# Mutations in a Minibinder for 5-Hydroxyisourate Hydrolase

The target was 5-hydroxyisourate hydrolase from Alphaproteobacteria.

Target sequence: MAGFLTTHVLDTARGCPAEGLKIDLYRIEGKERIHLRSLTTNDDGRTDEQILPEGEFATGTYELVFHAGGYLRATGQAGADPLFLDEVPLRFGMSEADSHYHVPLLLSPYGYSTYRGS

Starting binder sequence: SMSEKEAKKFIKERMKLLKEAEKAGDKEEMVKLFEEVLAVYQEFQGSEEVRNMAVGVMDYFEDAFERVAKQ

None of these binders was made or assayed; all structures and binding effects were computed.

## F65H

In a word, the prediction for F65H was "worse", and the starting design remained the baseline. In binder helix 3, F65 lay against the target's L10, G15 and C16. Histidine reached the same residues, so the cost probably came from placing a more polar ring on a largely nonpolar patch.

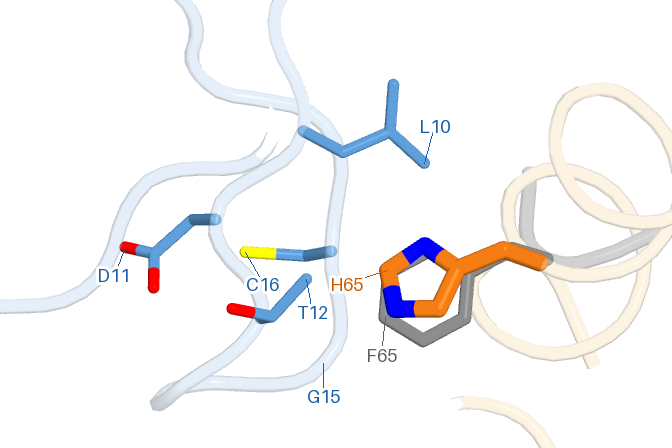
F65H, with the old side chain in gray, the new one in orange, and target residues including L10, G15 and C16 in blue. In every panel, a dashed line is a polar contact in that particular model; the text follows the consensus of the predictions, so the two can differ.

## L38P

Against the target, L38P made for a far worse predicted binder and was dropped. Leucine in binder helix 2 had rested on target Y115, whereas proline only grazed target S113. Binder V55 also lost target G117. Lacking a backbone NH, proline may have disturbed the helix as well as removing packing.

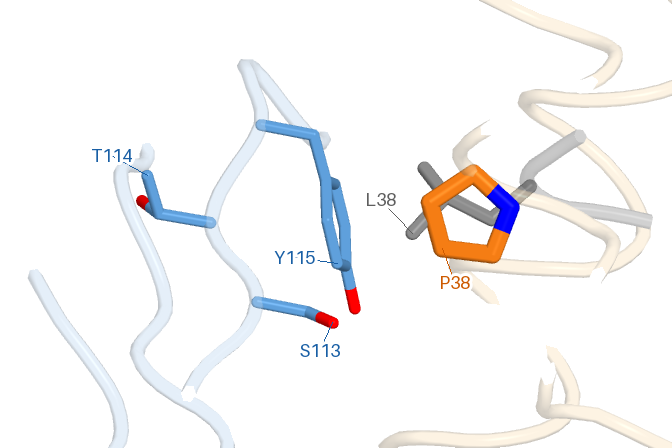
L38P beside target S113, T114 and Y115.

## A69M

After A69M, affinity was expected to fall sharply, so alanine stayed. Near the end of binder helix 3, A69 touched target C16. Methionine added target G15 and P17, but binder F61 lost target L106 and binder K70 stopped packing against target D44. The longer side chain may have propped the helix away from its other partners.

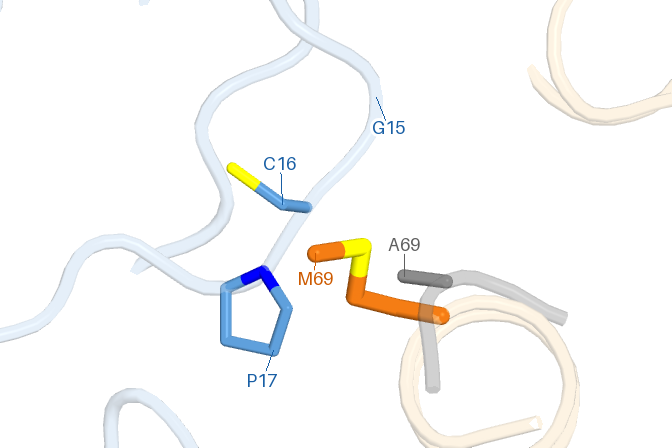
A69M with target G15, C16 and P17.

## E62W

With E62W, the modelled binder held the target less firmly, and the baseline stood. From binder helix 3, E62 hydrogen-bonded to target H8, H102 and Y115. Tryptophan covered more of the target, spanning H8 to L10 and P104 to L106, but kept only the Y115 bond. Binder V55, D59 and E66 also lost contacts, suggesting that the bulky ring unsettled its surroundings.

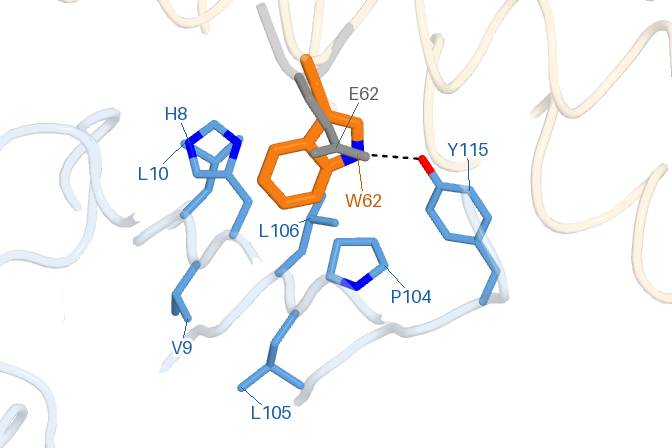
E62W among target residues including H8, L10, P104 and Y115.

## L38I

The predicted effect of L38I was best summed up as neutral, and leucine was retained. Isoleucine met target Y115 as leucine had, while binder K70 lost its packing on target D44. A differently branched hydrocarbon of the same size apparently served about equally well.

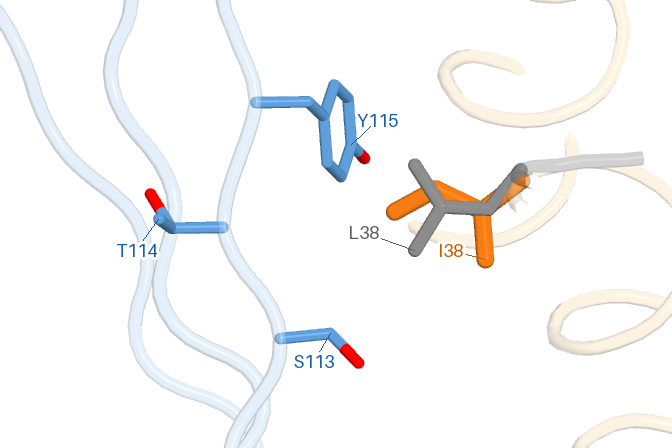
L38I near target S113, T114 and Y115.

## V31T

V31T made for an essentially unchanged binder in the predictions and was not carried forward. Both valine and threonine, in binder helix 2, sat against target T12. Their similar shapes probably preserved the fit, and this contact tolerated a hydroxyl group.

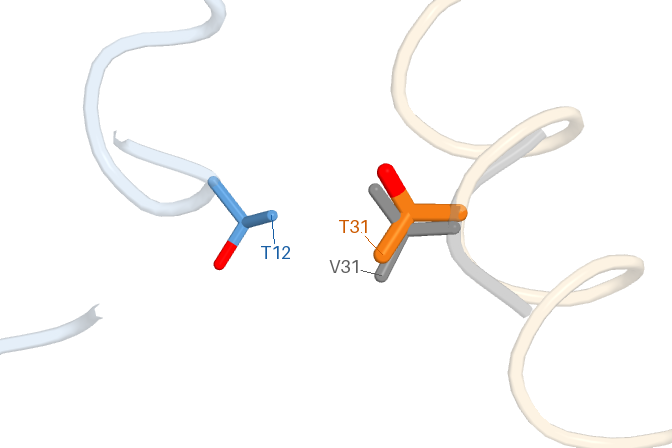
V31T next to target T12.

## F65R

Following F65R, predicted affinity dropped steeply, and the candidate was set aside. Phenylalanine had covered target L10, G15 and C16, but the arginine variant could not be placed reliably on the target, leaving no new contacts to interpret. Together with F65H, this suggested that the patch favored a nonpolar partner and suited a charge especially poorly.

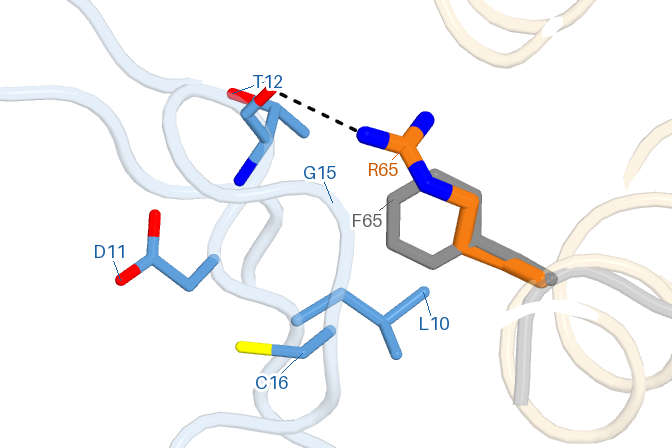
F65R with target residues including L10, G15 and C16.

## L38H

With L38H, the binder was predicted to grip the target more firmly, and this candidate became the baseline. Histidine kept leucine's contact with target Y115, added packing against S113 and hydrogen-bonded to the backbone of T114. Unlike leucine, isoleucine or proline, its side chain could both pack and engage the polar backbone of this target loop, which plausibly explained the gain.

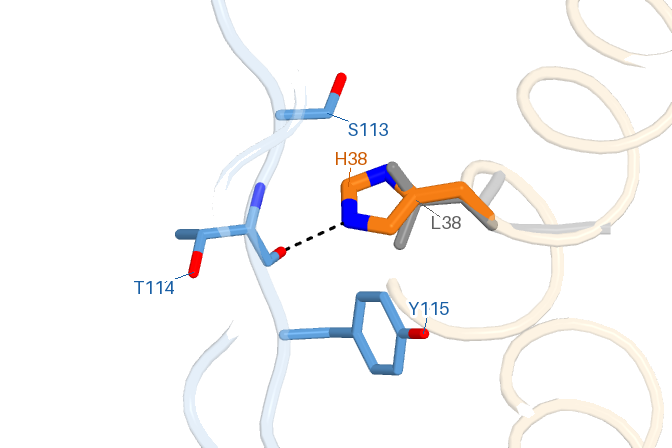
L38H alongside target S113, T114 and Y115.

## D63Q

"Neutral" described the computed outcome of D63Q, which was not kept. Aspartate in binder helix 3 formed a salt bridge with target R46, while glutamine found no lasting partner. Nearby, binder E62 and E66 gained packing and F61 lost some. The bridge may have been worth little, as is common when water competes for the charges.

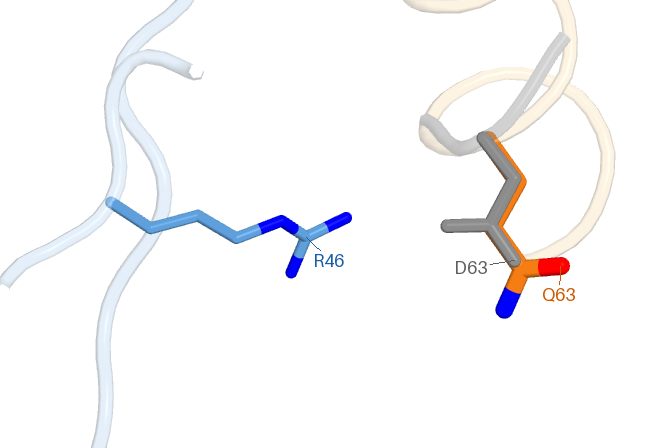
D63Q and target R46.

## A69T

Against this target, A69T gave a weaker predicted binder, so the baseline held. Threonine preserved alanine's contact with target C16 and added P17. As with methionine, a larger residue touched more and fared worse, hinting at limited room. Threonine's lower tendency to form helices may also have contributed.

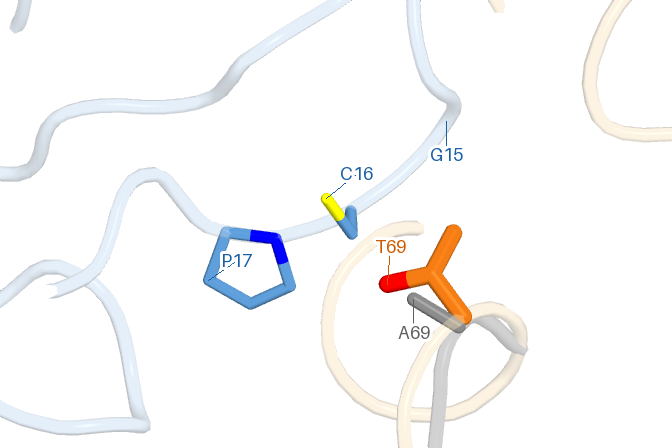
A69T beside target G15, C16 and P17.

## V55W

Affinity was expected to decrease greatly with V55W, and the mutation was discarded. Valine in binder helix 3 lay against target G117. Tryptophan instead hydrogen-bonded to the backbone of target R116, while binder E62 lost its bond to target Y115 and binder F61 left target L10. Accommodating the large ring seemed to cost more than the new bond returned.

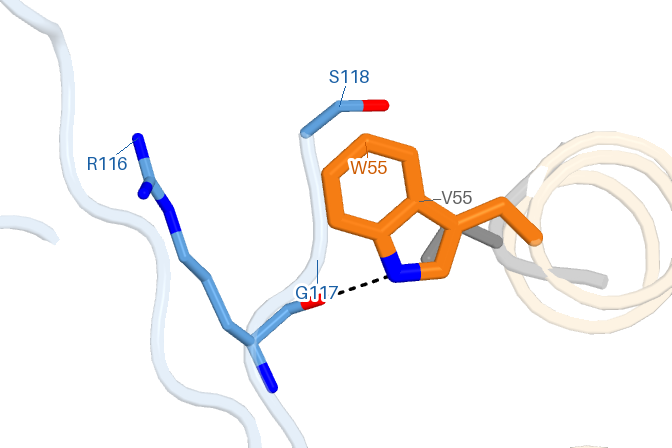
V55W near target R116, G117 and S118.

## E66V

With E66V, the modelled binder held on more tightly, and the mutation joined L38H in the baseline. Glutamate in binder helix 3 had formed a salt bridge with target R46, but it also pressed against the negatively charged target D44. Valine gave up both and rested on target P17. Relief of the repulsion, together with the nonpolar contact, probably outweighed the lost bridge.

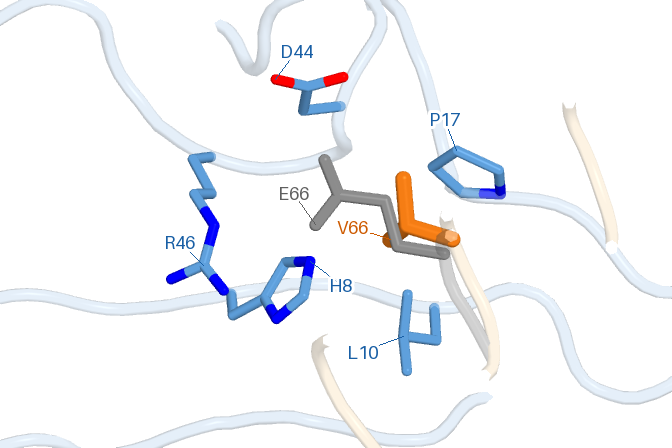
E66V among target residues including P17, D44 and R46.

## E62N

The one-word forecast for E62N was "neutral", and glutamate stayed. Asparagine lost the hydrogen bonds to target H8 and H102, kept the one to Y115, and packed against L10 in place of H8 and P104. Target Y115 also gained contacts with binder V55 and the D59 backbone while losing binder H38. The histidine bonds thus looked replaceable, making bulk the likelier problem with E62W.

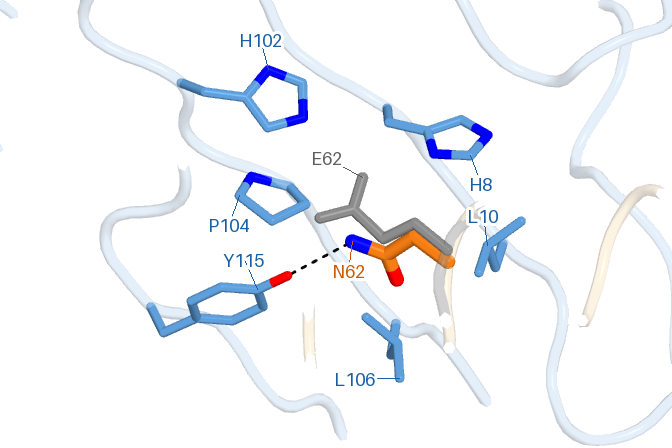
E62N with target residues including H8, L10, H102 and Y115.

## S47D

S47D left predicted binding about where it was and was not adopted. This position lay in a binder loop, where neither serine nor aspartate made a persistent contact with the target. The added charge was presumably too remote to matter.

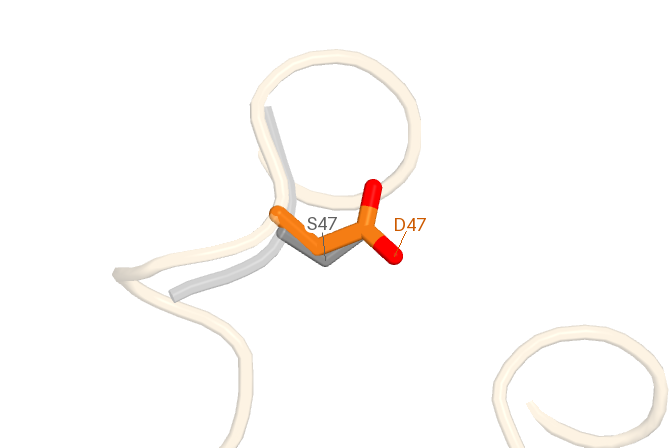
S47D, with no target residue close enough to be drawn.

## F61Y

After F61Y, computed affinity fell a long way, so phenylalanine remained. In binder helix 3, F61 nestled against target L10 and L106, whereas tyrosine merely brushed these and T12. Binder helix 2 suffered too: V31 lost target T12, and both F34 and E35 lost target S113. The hydroxyl probably fitted poorly against the leucines and displaced the ring.

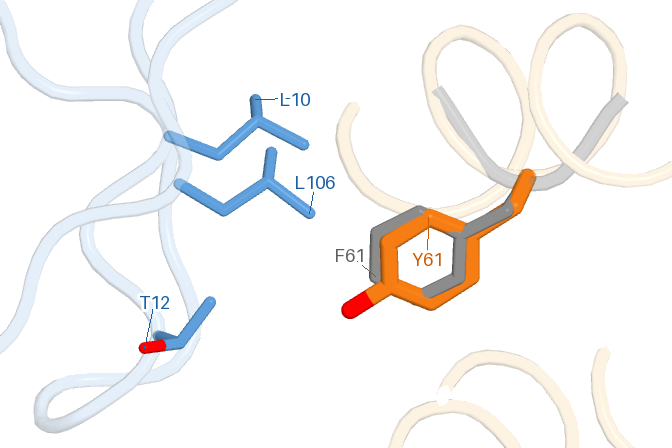
F61Y beside target L10, T12 and L106.

## F34Y

With F34Y, the binder was predicted to hold the target about as firmly, and the baseline was unchanged. Tyrosine in binder helix 2 kept phenylalanine's packing on target L106, S113 and Y115. It gained a hydrogen bond to S113 as binder E35 lost its own, possibly an even trade. Unlike at position 61, the added hydroxyl appeared to find a polar partner.

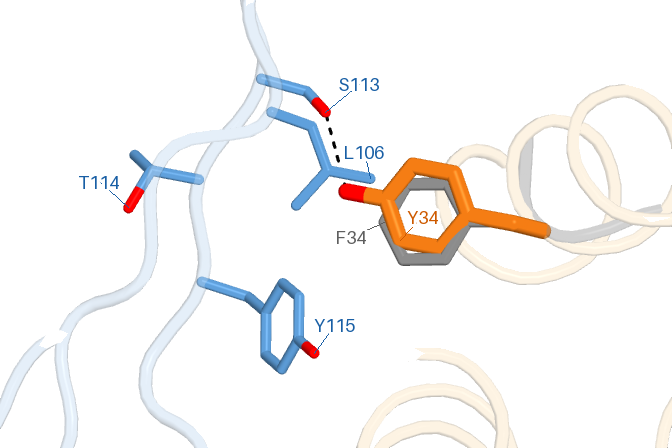
F34Y with target L106, S113, T114 and Y115.

## D59E

Put in a word, D59E was predicted to be better, and it entered the baseline. Aspartate in binder helix 3 had hydrogen-bonded to both the side chain and backbone of target S118. Glutamate kept the backbone bond, packed against target Y115 and bonded to that tyrosine through its own backbone.

Other contacts shifted as well. Binder V55 moved from target G117 to Y115, and binder E62 and V66 gained packing while F34 and H38 lost some. The gain may therefore have reflected a small resettling of the whole interface.

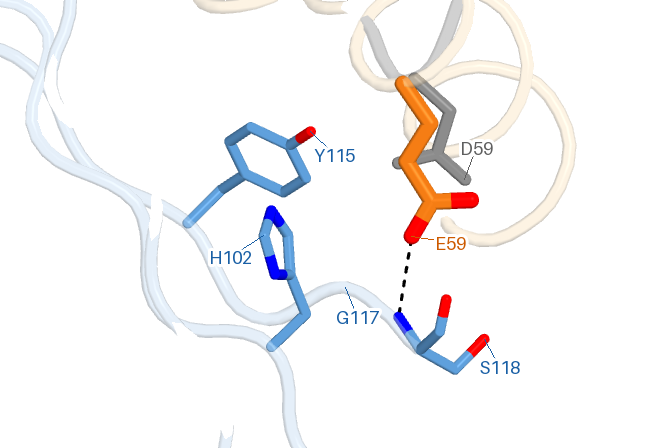
D59E near target H102, Y115, G117 and S118.

## E59S

Against the target, E59S made for much the same predicted binder, and glutamate was retained. Serine lost the packing on target Y115 and the bond to S118, keeping only the hydrogen bond from its own backbone to Y115. Since so short a residue matched glutamate, extra reach could hardly explain the advantage over aspartate. The shared backbone bond was a more plausible reason.

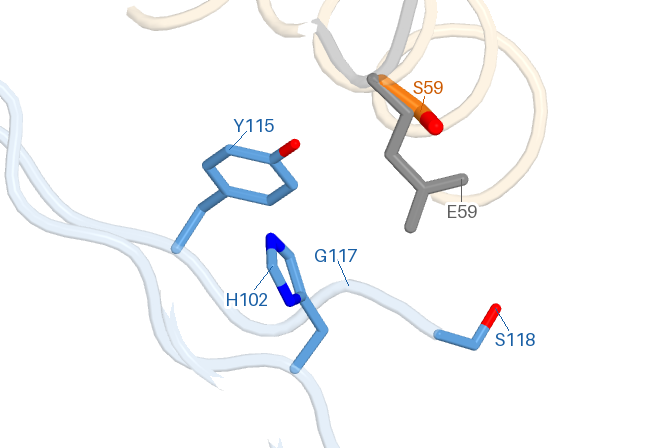
E59S near target H102, Y115, G117 and S118.

## The resulting design

The best candidate combined L38H, D59E and E66V. It was predicted to bind far better than the starting design, and its interface was modelled with confidence.

Final binder sequence: SMSEKEAKKFIKERMKLLKEAEKAGDKEEMVKLFEEVHAVYQEFQGSEEVRNMAVGVMEYFEDAFVRVAKQ

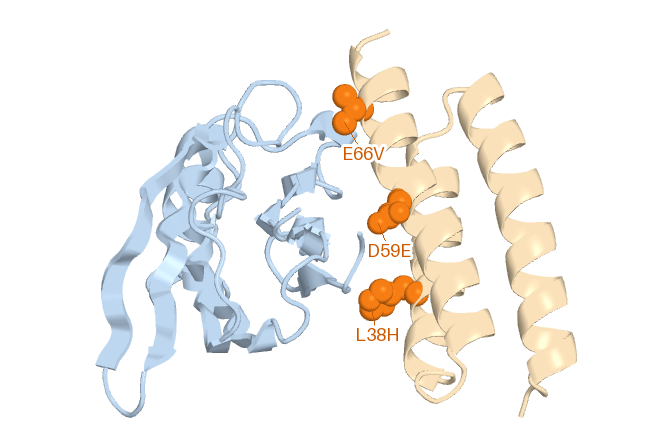
The final complex, with the target in pale blue, the binder in pale orange, and the side chains changed by L38H, D59E and E66V as orange spheres.

## What this target wanted from a binder

The predictions favored a nonpolar core, with binder F61 on target L10 and L106 and binder F65 on target L10, G15 and C16. On either side, they preferred compact binder residues: valine at 55 and alanine at 69.

Along the target's S113 to S118 stretch, they favored packing combined with hydrogen bonds. Histidine did best at binder position 38, either phenylalanine or tyrosine served at 34, and glutamate or serine suited 59. Position 62 accepted glutamate or asparagine, both modest in size and bonded to target Y115. At binder position 66, close to target D44, uncharged valine was preferred to glutamate. Positions 31, 47 and 63 tolerated the one substitution tried at each.

The changes to avoid, according to the predictions, were added polarity at 61 or 65, proline at 38, tryptophan at 55 or 62, and larger residues at 69. Touching more of the target did not reliably raise predicted affinity, particularly when neighboring contacts were lost in exchange.